# Tuning a nanobody against Bacillaceae protein CcdB

The target is protein CcdB from Bacillaceae.

Target sequence: MTRVLVVDDAKFMRVKIREILEEANYIIAGEAADGEQAADLYKKLRPDLVTMDITMPVKNGIKALRDILTFDPKAKVIMCTAMRQQRIVTEAIELGAKDFIVKPFEETKVLEAVSRVMGH

Starting nanobody, numbered sequentially along the chain: QVQLVETGGGLVQPGGSLRLSCTASGFTVSSYSMNWVRQAPGKGLEWLSGIIGSFGITSYADSVKGRFTISRDNAKNTLYLQMNSLQPDDTAVYFCARNKYGLARFGLGDLDYWGQGTQVTVSS

Structure prediction before any mutation:
């Protein structure tokens, strides 16, 4: 069973992602509200997958992505963003992110991305 | 079932142009990173170009940059390679290939489905 760490500074967004994933039988191993919590919880929880918002106040998602992949180069991270800037997407690719989900979330797009990354 | 079918190859004179097509079935082209790869006679695989999933970011190998253009038509679920200023050393079998992920570093890694290829021959 796939264990997911959900990272977004907005509680509403964390609830929405949790509902989508739990209905599809994924397990939410934990939630983080900023990039520092995300990196710390990754190390503690060792989830199979991270969904990670880019724009967060304490440590942004790109910095958190870098920290997680430095710790575990095999980490599977899907970035979540309302922004479509090429530079940000290119940086995430270079760091090793596996997919993006564009806000506002659509259930089928979220599940397709997760399934693709997990090889289901 | 996932399938990729290339068309548009053929014989062309040096300096000529061709457009290759790759029609996909069993998946949505815009959800994956898609690539063009070629194999010249007696040589290994050479990655040529890729287009990144939902964002449409493109990249090219130095050997084809400025001459080749990757594009796609999401309504037809089809990937294209426009090839201009063709030279004899562009002679090869051209493949389209899907990366298993929606984001991927460009190159030959993690290409999980391939077409059967289309022959391009550039000669006088």
């Amino acid at each position: 069973m796939t264990r997911v760490l959900v990272v977004d500074d907005a509680k509403f967004m964390r609830v929405k992602i949790r509902e989508i994933l739990e209905e599809a039988n994924y397990i939410i191993a934990g939630e983080a509200a900023d990039g520092e919590q995300a990196a710390d919880l990754y190390k503690k929880l060792r989830p199979d997958l991270v969904t990670m918002d880019i724009t967060m106040p304490v440590k942004n998602g790109i910095k958190a992505l870098r920290d997680i992949l430095t710790f575990d180069p095999k980490a599977k991270v899907i970035m979540c963003t309302a922004m479509r800037q090429q530079r940000i997407v290119t940086e995430a690719i270079e760091l090793g992110a596996k997919d993006f989900i564009v806000k506002p979330f659509e259930e089928t797009k979220v599940l397709e991305a997760v399934s693709r990354v997990m090889g289901h | 079932q996932v399938q990729l079918v290339e068309t548009g190859g053929g014989l062309v004179q040096p300096g000529g142009s061709l457009r290759l097509s790759c029609t996909a079935s069993g998946f949505t082209v815009s959800s994956y990173s898609m690539n063009w790869v070629r194999q010249a006679p007696g040589k290994g695989l050479e990655w040529l170009s890729g287009i990144i999933g939902s964002f449409g970011i493109t990249s090219y190998a130095d050997s084809v940059k400025g001459r080749f253009t990757i594009s796609r038509d999401n309504a037809k679920n089809t990937l294209y390679l426009q090839m201009n200023s063709l030279q004899p050393d562009d002679t090869a079998v051209y493949f389209c290939a899907r990366n298993k992920y929606g984001l991927a570093r460009f190159g030959l890694g993690d290409l999980d489905y391939w077409g059967q290829g289309t022959q391009v021959t550039v000669s006088s």

All structures and outcomes here are computed predictions, and none has been checked by experiment.

## 1. Ile57 to Gln, Tyr101 to Met

This mutant comes out behind the starting nanobody in the prediction. Neither molecule is placed reliably on the target, so contacts cannot explain the effect of these CDR2 and CDR3 changes. The starting design remains the baseline.

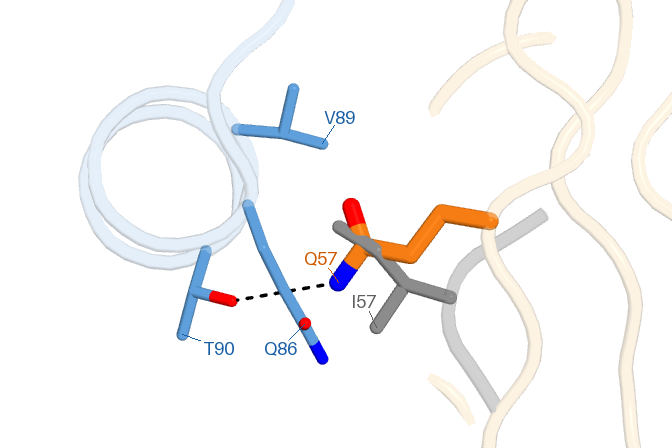
Binder Ile57 to Gln, with the old side chain in gray, the new one in orange, and target Gln86, Val89 and Thr90 in blue. Throughout, dashed lines are the polar contacts of just the one model drawn; the text follows the consensus of the predictions, so the two can differ.

## 2. Tyr32 to Leu, Lys100 to Ile

The calculation disfavors this pair. Aliphatic side chains replace a ring in CDR1 and a positive charge in CDR3, but the binding mode is uncertain before and after, leaving no structural explanation.

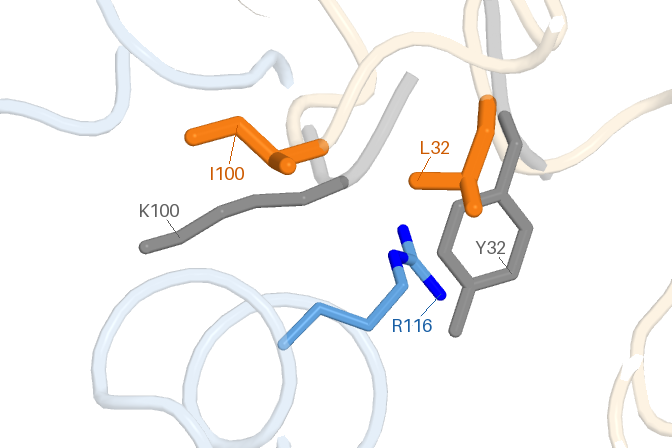
Binder Tyr32 to Leu and Lys100 to Ile, shown with target Arg116.

## 3. Ser31 to Asp, Ser54 to Leu

Predicted affinity rises, and this mutant becomes the baseline. The nanobody now takes up a defined position, with Leu54 in CDR2 grazing target Val102 and Asp31 in CDR1 lying near target Glu112.

Leucine offers more nonpolar surface than serine, which may help, whereas neighboring negative charges should repel. These contacts explain little of the gain, and neither change can be credited alone.

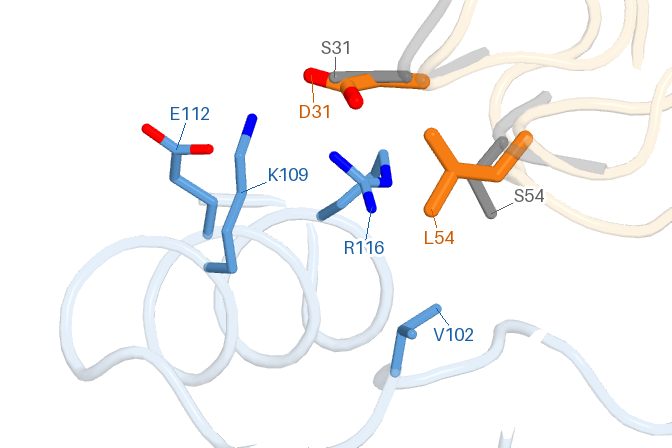
Binder Ser31 to Asp and Ser54 to Leu, with target Val102, Lys109, Glu112 and Arg116.

## 4. Leu103 to Ile, Ala104 to Tyr

The mutant is far inferior by the score. In the baseline, binder Leu103 nestles against target Ile93, Ala97, Lys98, Asp99 and Phe100, and its backbone hydrogen-bonds to that of Lys98. Binder Ala104 only brushes target Ile93.

With both changed, the nanobody loses its defined position. Isoleucine branches closer to the backbone than leucine and may fit this site poorly, while tyrosine may be too large next door.

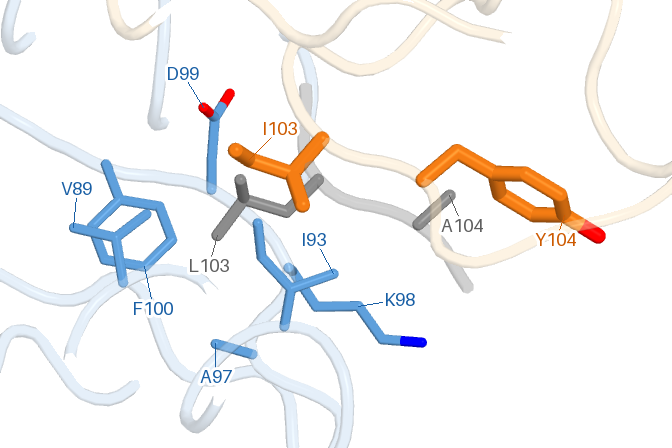
Binder Leu103 to Ile and Ala104 to Tyr, with target Val89, Ile93 and Ala97 through Phe100.

## 5. Asp31 to Gln, Tyr101 to Trp

These changes are predicted to destabilize the complex. Glutamine removes the binder's negative charge near target Glu112, while tryptophan enlarges a ring that rests against target Lys98 and Val117. The mutant has no dependable placement, so either change could be responsible. Removing an apparent repulsion is not enough to make the pair an improvement.

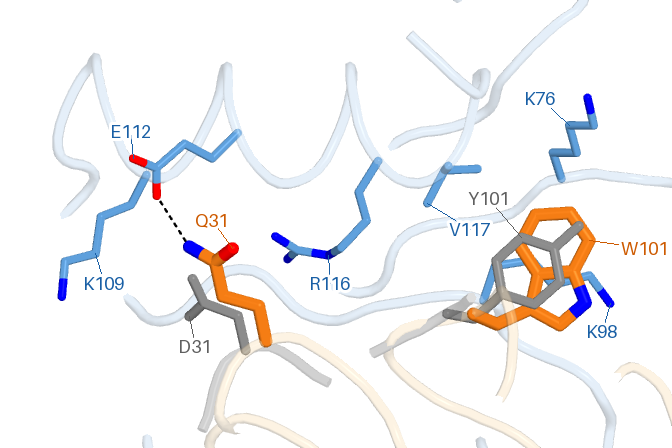
Binder Asp31 to Gln and Tyr101 to Trp, with target residues including Lys98, Lys109, Glu112 and Val117.

## 6. Tyr101 to Arg, Leu103 to Val

Predicted affinity falls sharply, and the binding mode becomes uncertain. Arginine would bring positive charge to where the binder's tyrosine meets target Lys98, itself positive. Valine is shorter than leucine and may underfill the site around target Ile93 and Phe100. Both are plausible costs, but this mutant cannot separate them.

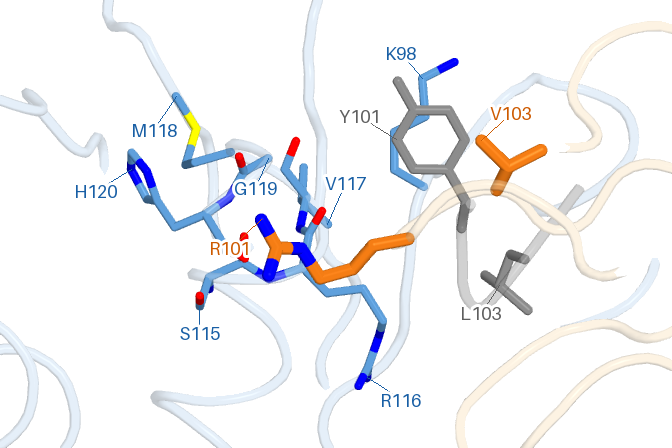
Binder Tyr101 to Arg and Leu103 to Val, overlaid on the baseline pose, with target Lys98 and Ser115 through His120.

## 7. Asp31 to Tyr, Gly102 to His

This pair comes out far behind in the prediction. The baseline's Gly102 makes light contact with target Lys98, Asp99 and Arg116, and histidine could crowd them or restrict the loop's backbone. Tyrosine also adds bulk near target Glu112. The mutant cannot be placed with confidence, so crowding remains an inference.

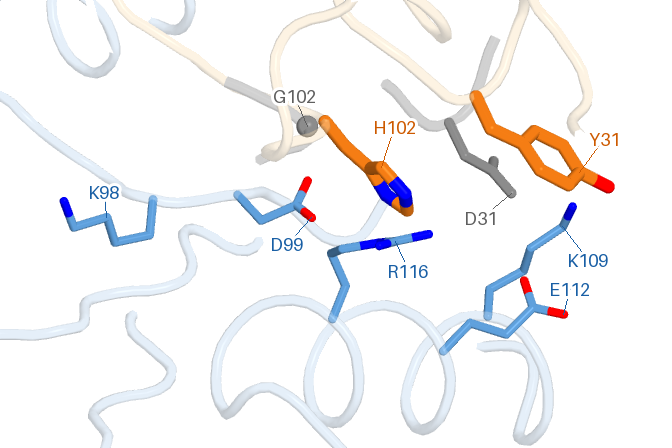
Binder Asp31 to Tyr and Gly102 to His, with target Lys98, Asp99, Lys109, Glu112 and Arg116.

## 8. Phe55 to Val, Leu103 to Gln

The result is inferior by the score, and no clear binding mode remains. Binder Phe55 lies against target Val89 and Phe100 in the baseline, and valine would cover less of them. Glutamine puts a polar amide into leucine's largely nonpolar site. Lost hydrophobic packing is a plausible cost at both positions.

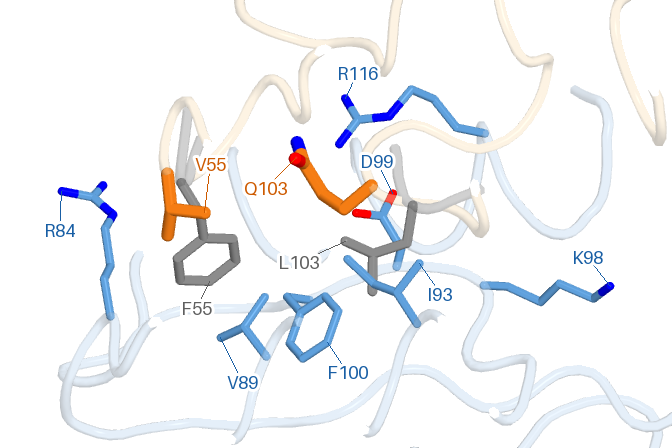
Binder Phe55 to Val and Leu103 to Gln, with target residues including Val89, Ile93, Lys98 and Phe100.

## 9. Ser33 to Thr, Gly53 to Ala

The calculation strongly favors this mutant, and both changes enter the baseline. Binder Gly53 has no persistent target contact, but alanine's methyl group presses against target Phe100. Binder position 33 makes no lasting contact as either serine or threonine.

Interactions also appear elsewhere. Binder Asp31 forms a salt bridge with target Lys109, the backbone of binder Gly102 hydrogen-bonds to target Asp99, and binder Arg105 settles against target Ile93. The two small additions may seat the loops better, although an indirect contribution from threonine cannot be separated from alanine's direct one.

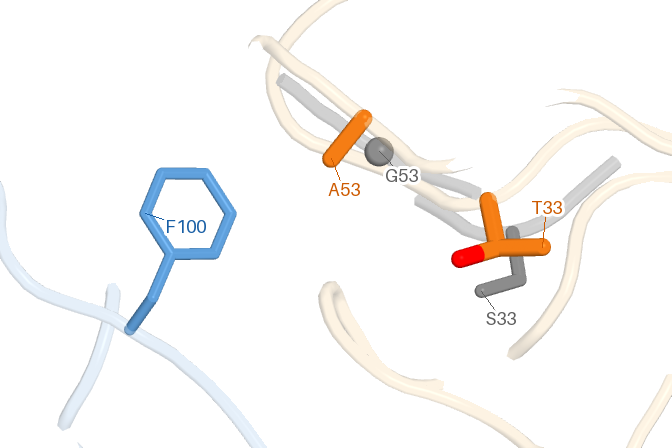
Binder Ser33 to Thr and Gly53 to Ala, shown with target Phe100.

## 10. Leu54 to Tyr, Leu108 to Pro

The pair is predicted to stabilize the complex, and both changes carry forward into the new baseline. Binder Leu54, which by now rests on target Met83 and Phe100, gives way to a ring lying against target Phe100 and Val102. A broad aromatic face may suit this nonpolar patch.

Binder position 108 has no sustained target contact before or after. Proline could still matter by stiffening CDR3, so the credit belongs to the pair.

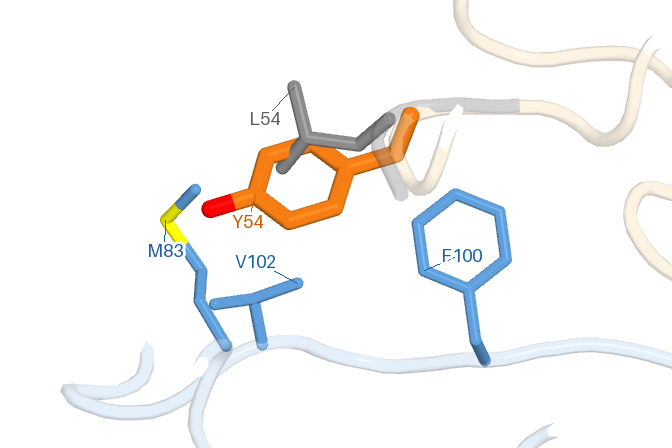
Binder Leu54 to Tyr, with target Met83, Phe100 and Val102.

## 11. Gly102 to Glu, Arg105 to Trp

Predicted affinity falls steeply. In the baseline, binder Arg105 lies along target Ile93 and Glu94 and hydrogen-bonds to the Glu94 backbone, an arrangement that a rigid tryptophan may not reproduce. Glutamate at binder position 102 would add bulk and negative charge beside target Asp99. Either could explain why the mutant has no reliable placement.

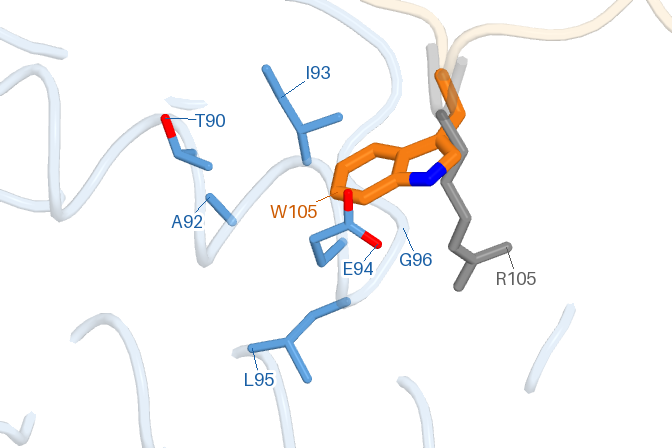
Binder Arg105 to Trp, overlaid on the baseline pose, with target Thr90 and Ala92 through Gly96.

## 12. Tyr32 to Phe, Leu103 to Val

This mutant is strongly disfavored by the calculation, and its position on the target is unresolved. Binder Tyr32, which leans on target Arg116, loses only its hydroxyl. Valine at binder position 103 accompanies a large loss here as in mutant 6, suggesting that leucine's reach matters, though a role for the hydroxyl cannot be excluded.

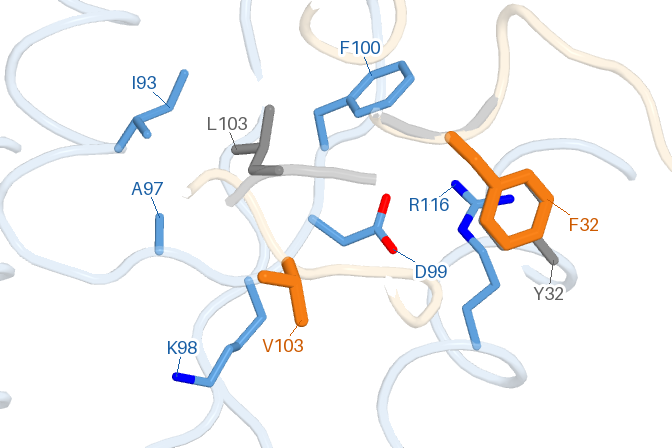
Binder Tyr32 to Phe and Leu103 to Val, overlaid on the baseline pose, with target Ile93, Ala97 through Phe100, and Arg116.

## 13. Tyr32 to Asp, Tyr54 to Gln

The mutant comes out far behind in the prediction, although it keeps a defined binding mode. Binder Asp32 replaces ring packing against target Arg116 with a salt bridge. Binder Gln54 only skims target Met83 and Val102, giving up tyrosine's contact with target Phe100.

Elsewhere, binder Ala53 also loses its contact with target Phe100, binder Gly102 loses its hydrogen bond to target Asp99, and binder Arg98 sits near the likewise positive target Arg116. The new salt bridge apparently cannot offset these costs.

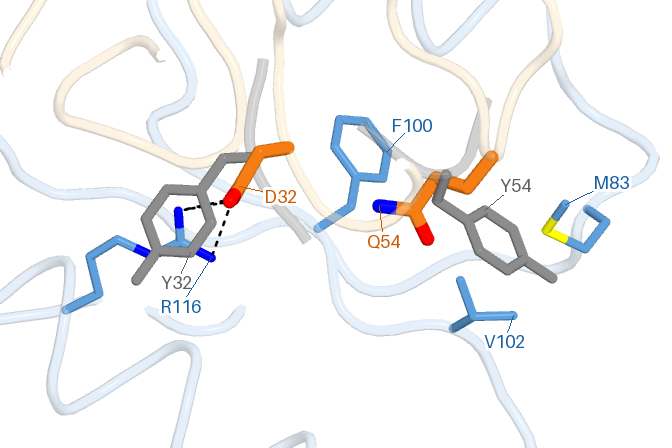
Binder Tyr32 to Asp and Tyr54 to Gln, with target Met83, Phe100, Val102 and Arg116.

## 14. Leu103 to Ile, Ala104 to Ser

By the score, this pair is far inferior, and the binding mode is again uncertain. Isoleucine fares poorly as in mutant 4, now with a small neighbor near target Ile93. Tyrosine's bulk is therefore not needed for a large loss. Suspicion falls on isoleucine's shape, although the binder loses Ala104 in both mutants.

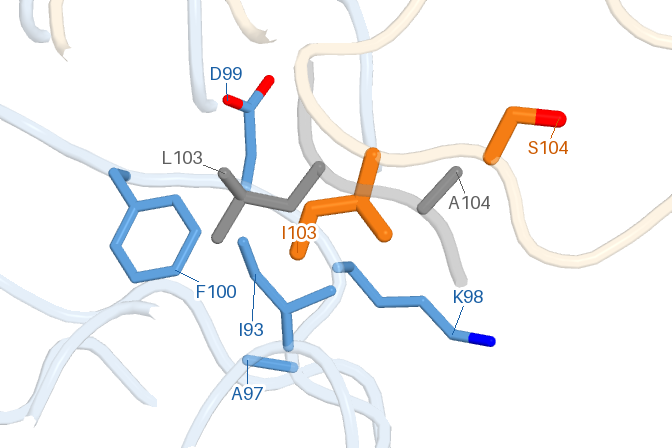
Binder Leu103 to Ile and Ala104 to Ser, with target Ile93 and Ala97 through Phe100.

## 15. Leu103 to Gln, Arg105 to Asn

These changes are predicted to destabilize the complex greatly, and the baseline stands. Both original binder side chains contact target Ile93. Glutamine is more polar than leucine, and asparagine probably lacks arginine's reach to the backbone of target Glu94. With no trustworthy placement for the mutant, these explanations remain tentative.

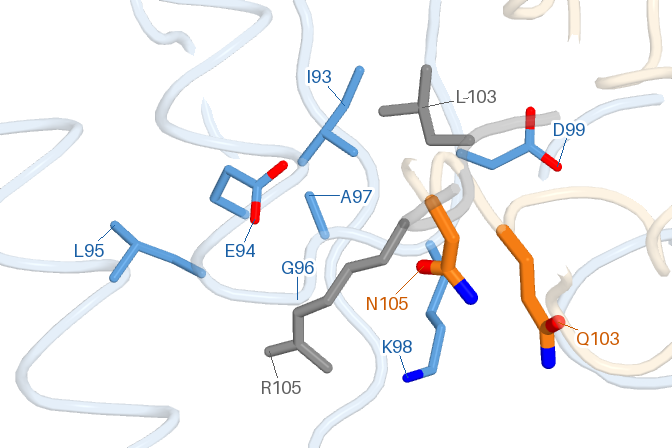
Binder Leu103 to Gln and Arg105 to Asn, overlaid on the baseline pose, with target Ile93 through Asp99.

## The final design and what the target wants

The best design is mutant 10, which is far superior to the start by the score and has a confidently modelled interface. It carries Ser31 to Asp, Ser33 to Thr, Gly53 to Ala, Ser54 to Tyr and Leu108 to Pro.

Final sequence: QVQLVETGGGLVQPGGSLRLSCTASGFTVSDYTMNWVRQAPGKGLEWLSGIIAYFGITSYADSVKGRFTISRDNAKNTLYLQMNSLQPDDTAVYFCARNKYGLARFGPGDLDYWGQGTQVTVSS

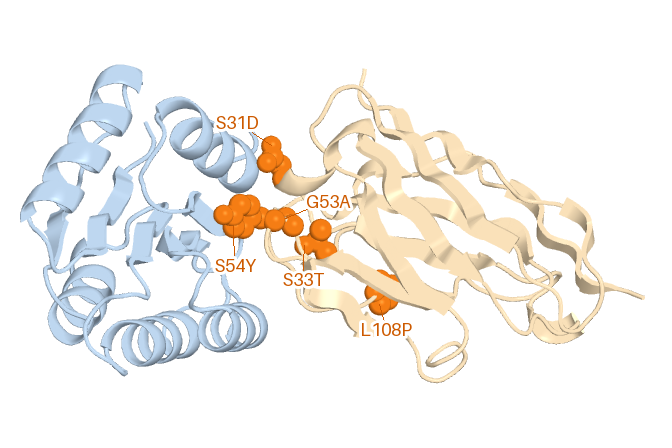
The whole final complex, with the target in pale blue, the binder in pale orange, and side chains that differ from the start as orange spheres.

The predictions favor nonpolar coverage of target Phe100 and Ile93. In CDR2, a small Ala53 and aromatic Tyr54 and Phe55 gather around target Phe100, while binder Ile52 meets target Ile93.

In CDR3, they favor keeping Leu103, which contacts both of those target residues and pairs its backbone with target Lys98. Around it, the preferred binder has Tyr101 against target Lys98, Arg116 and Val117, a compact Gly102 hydrogen-bonded to target Asp99, and a long Arg105 reaching target Glu94. In CDR1, it sets acidic Asp31 by target Lys109 and aromatic Tyr32 against target Arg116.

The calculations argue against shorter, differently branched or polar replacements for binder Leu103, bulk at Gly102, replacing Tyr101 or Arg105, and trading aromatic packing for a salt bridge. Because every change comes paired with another, these preferences at individual positions remain inferences.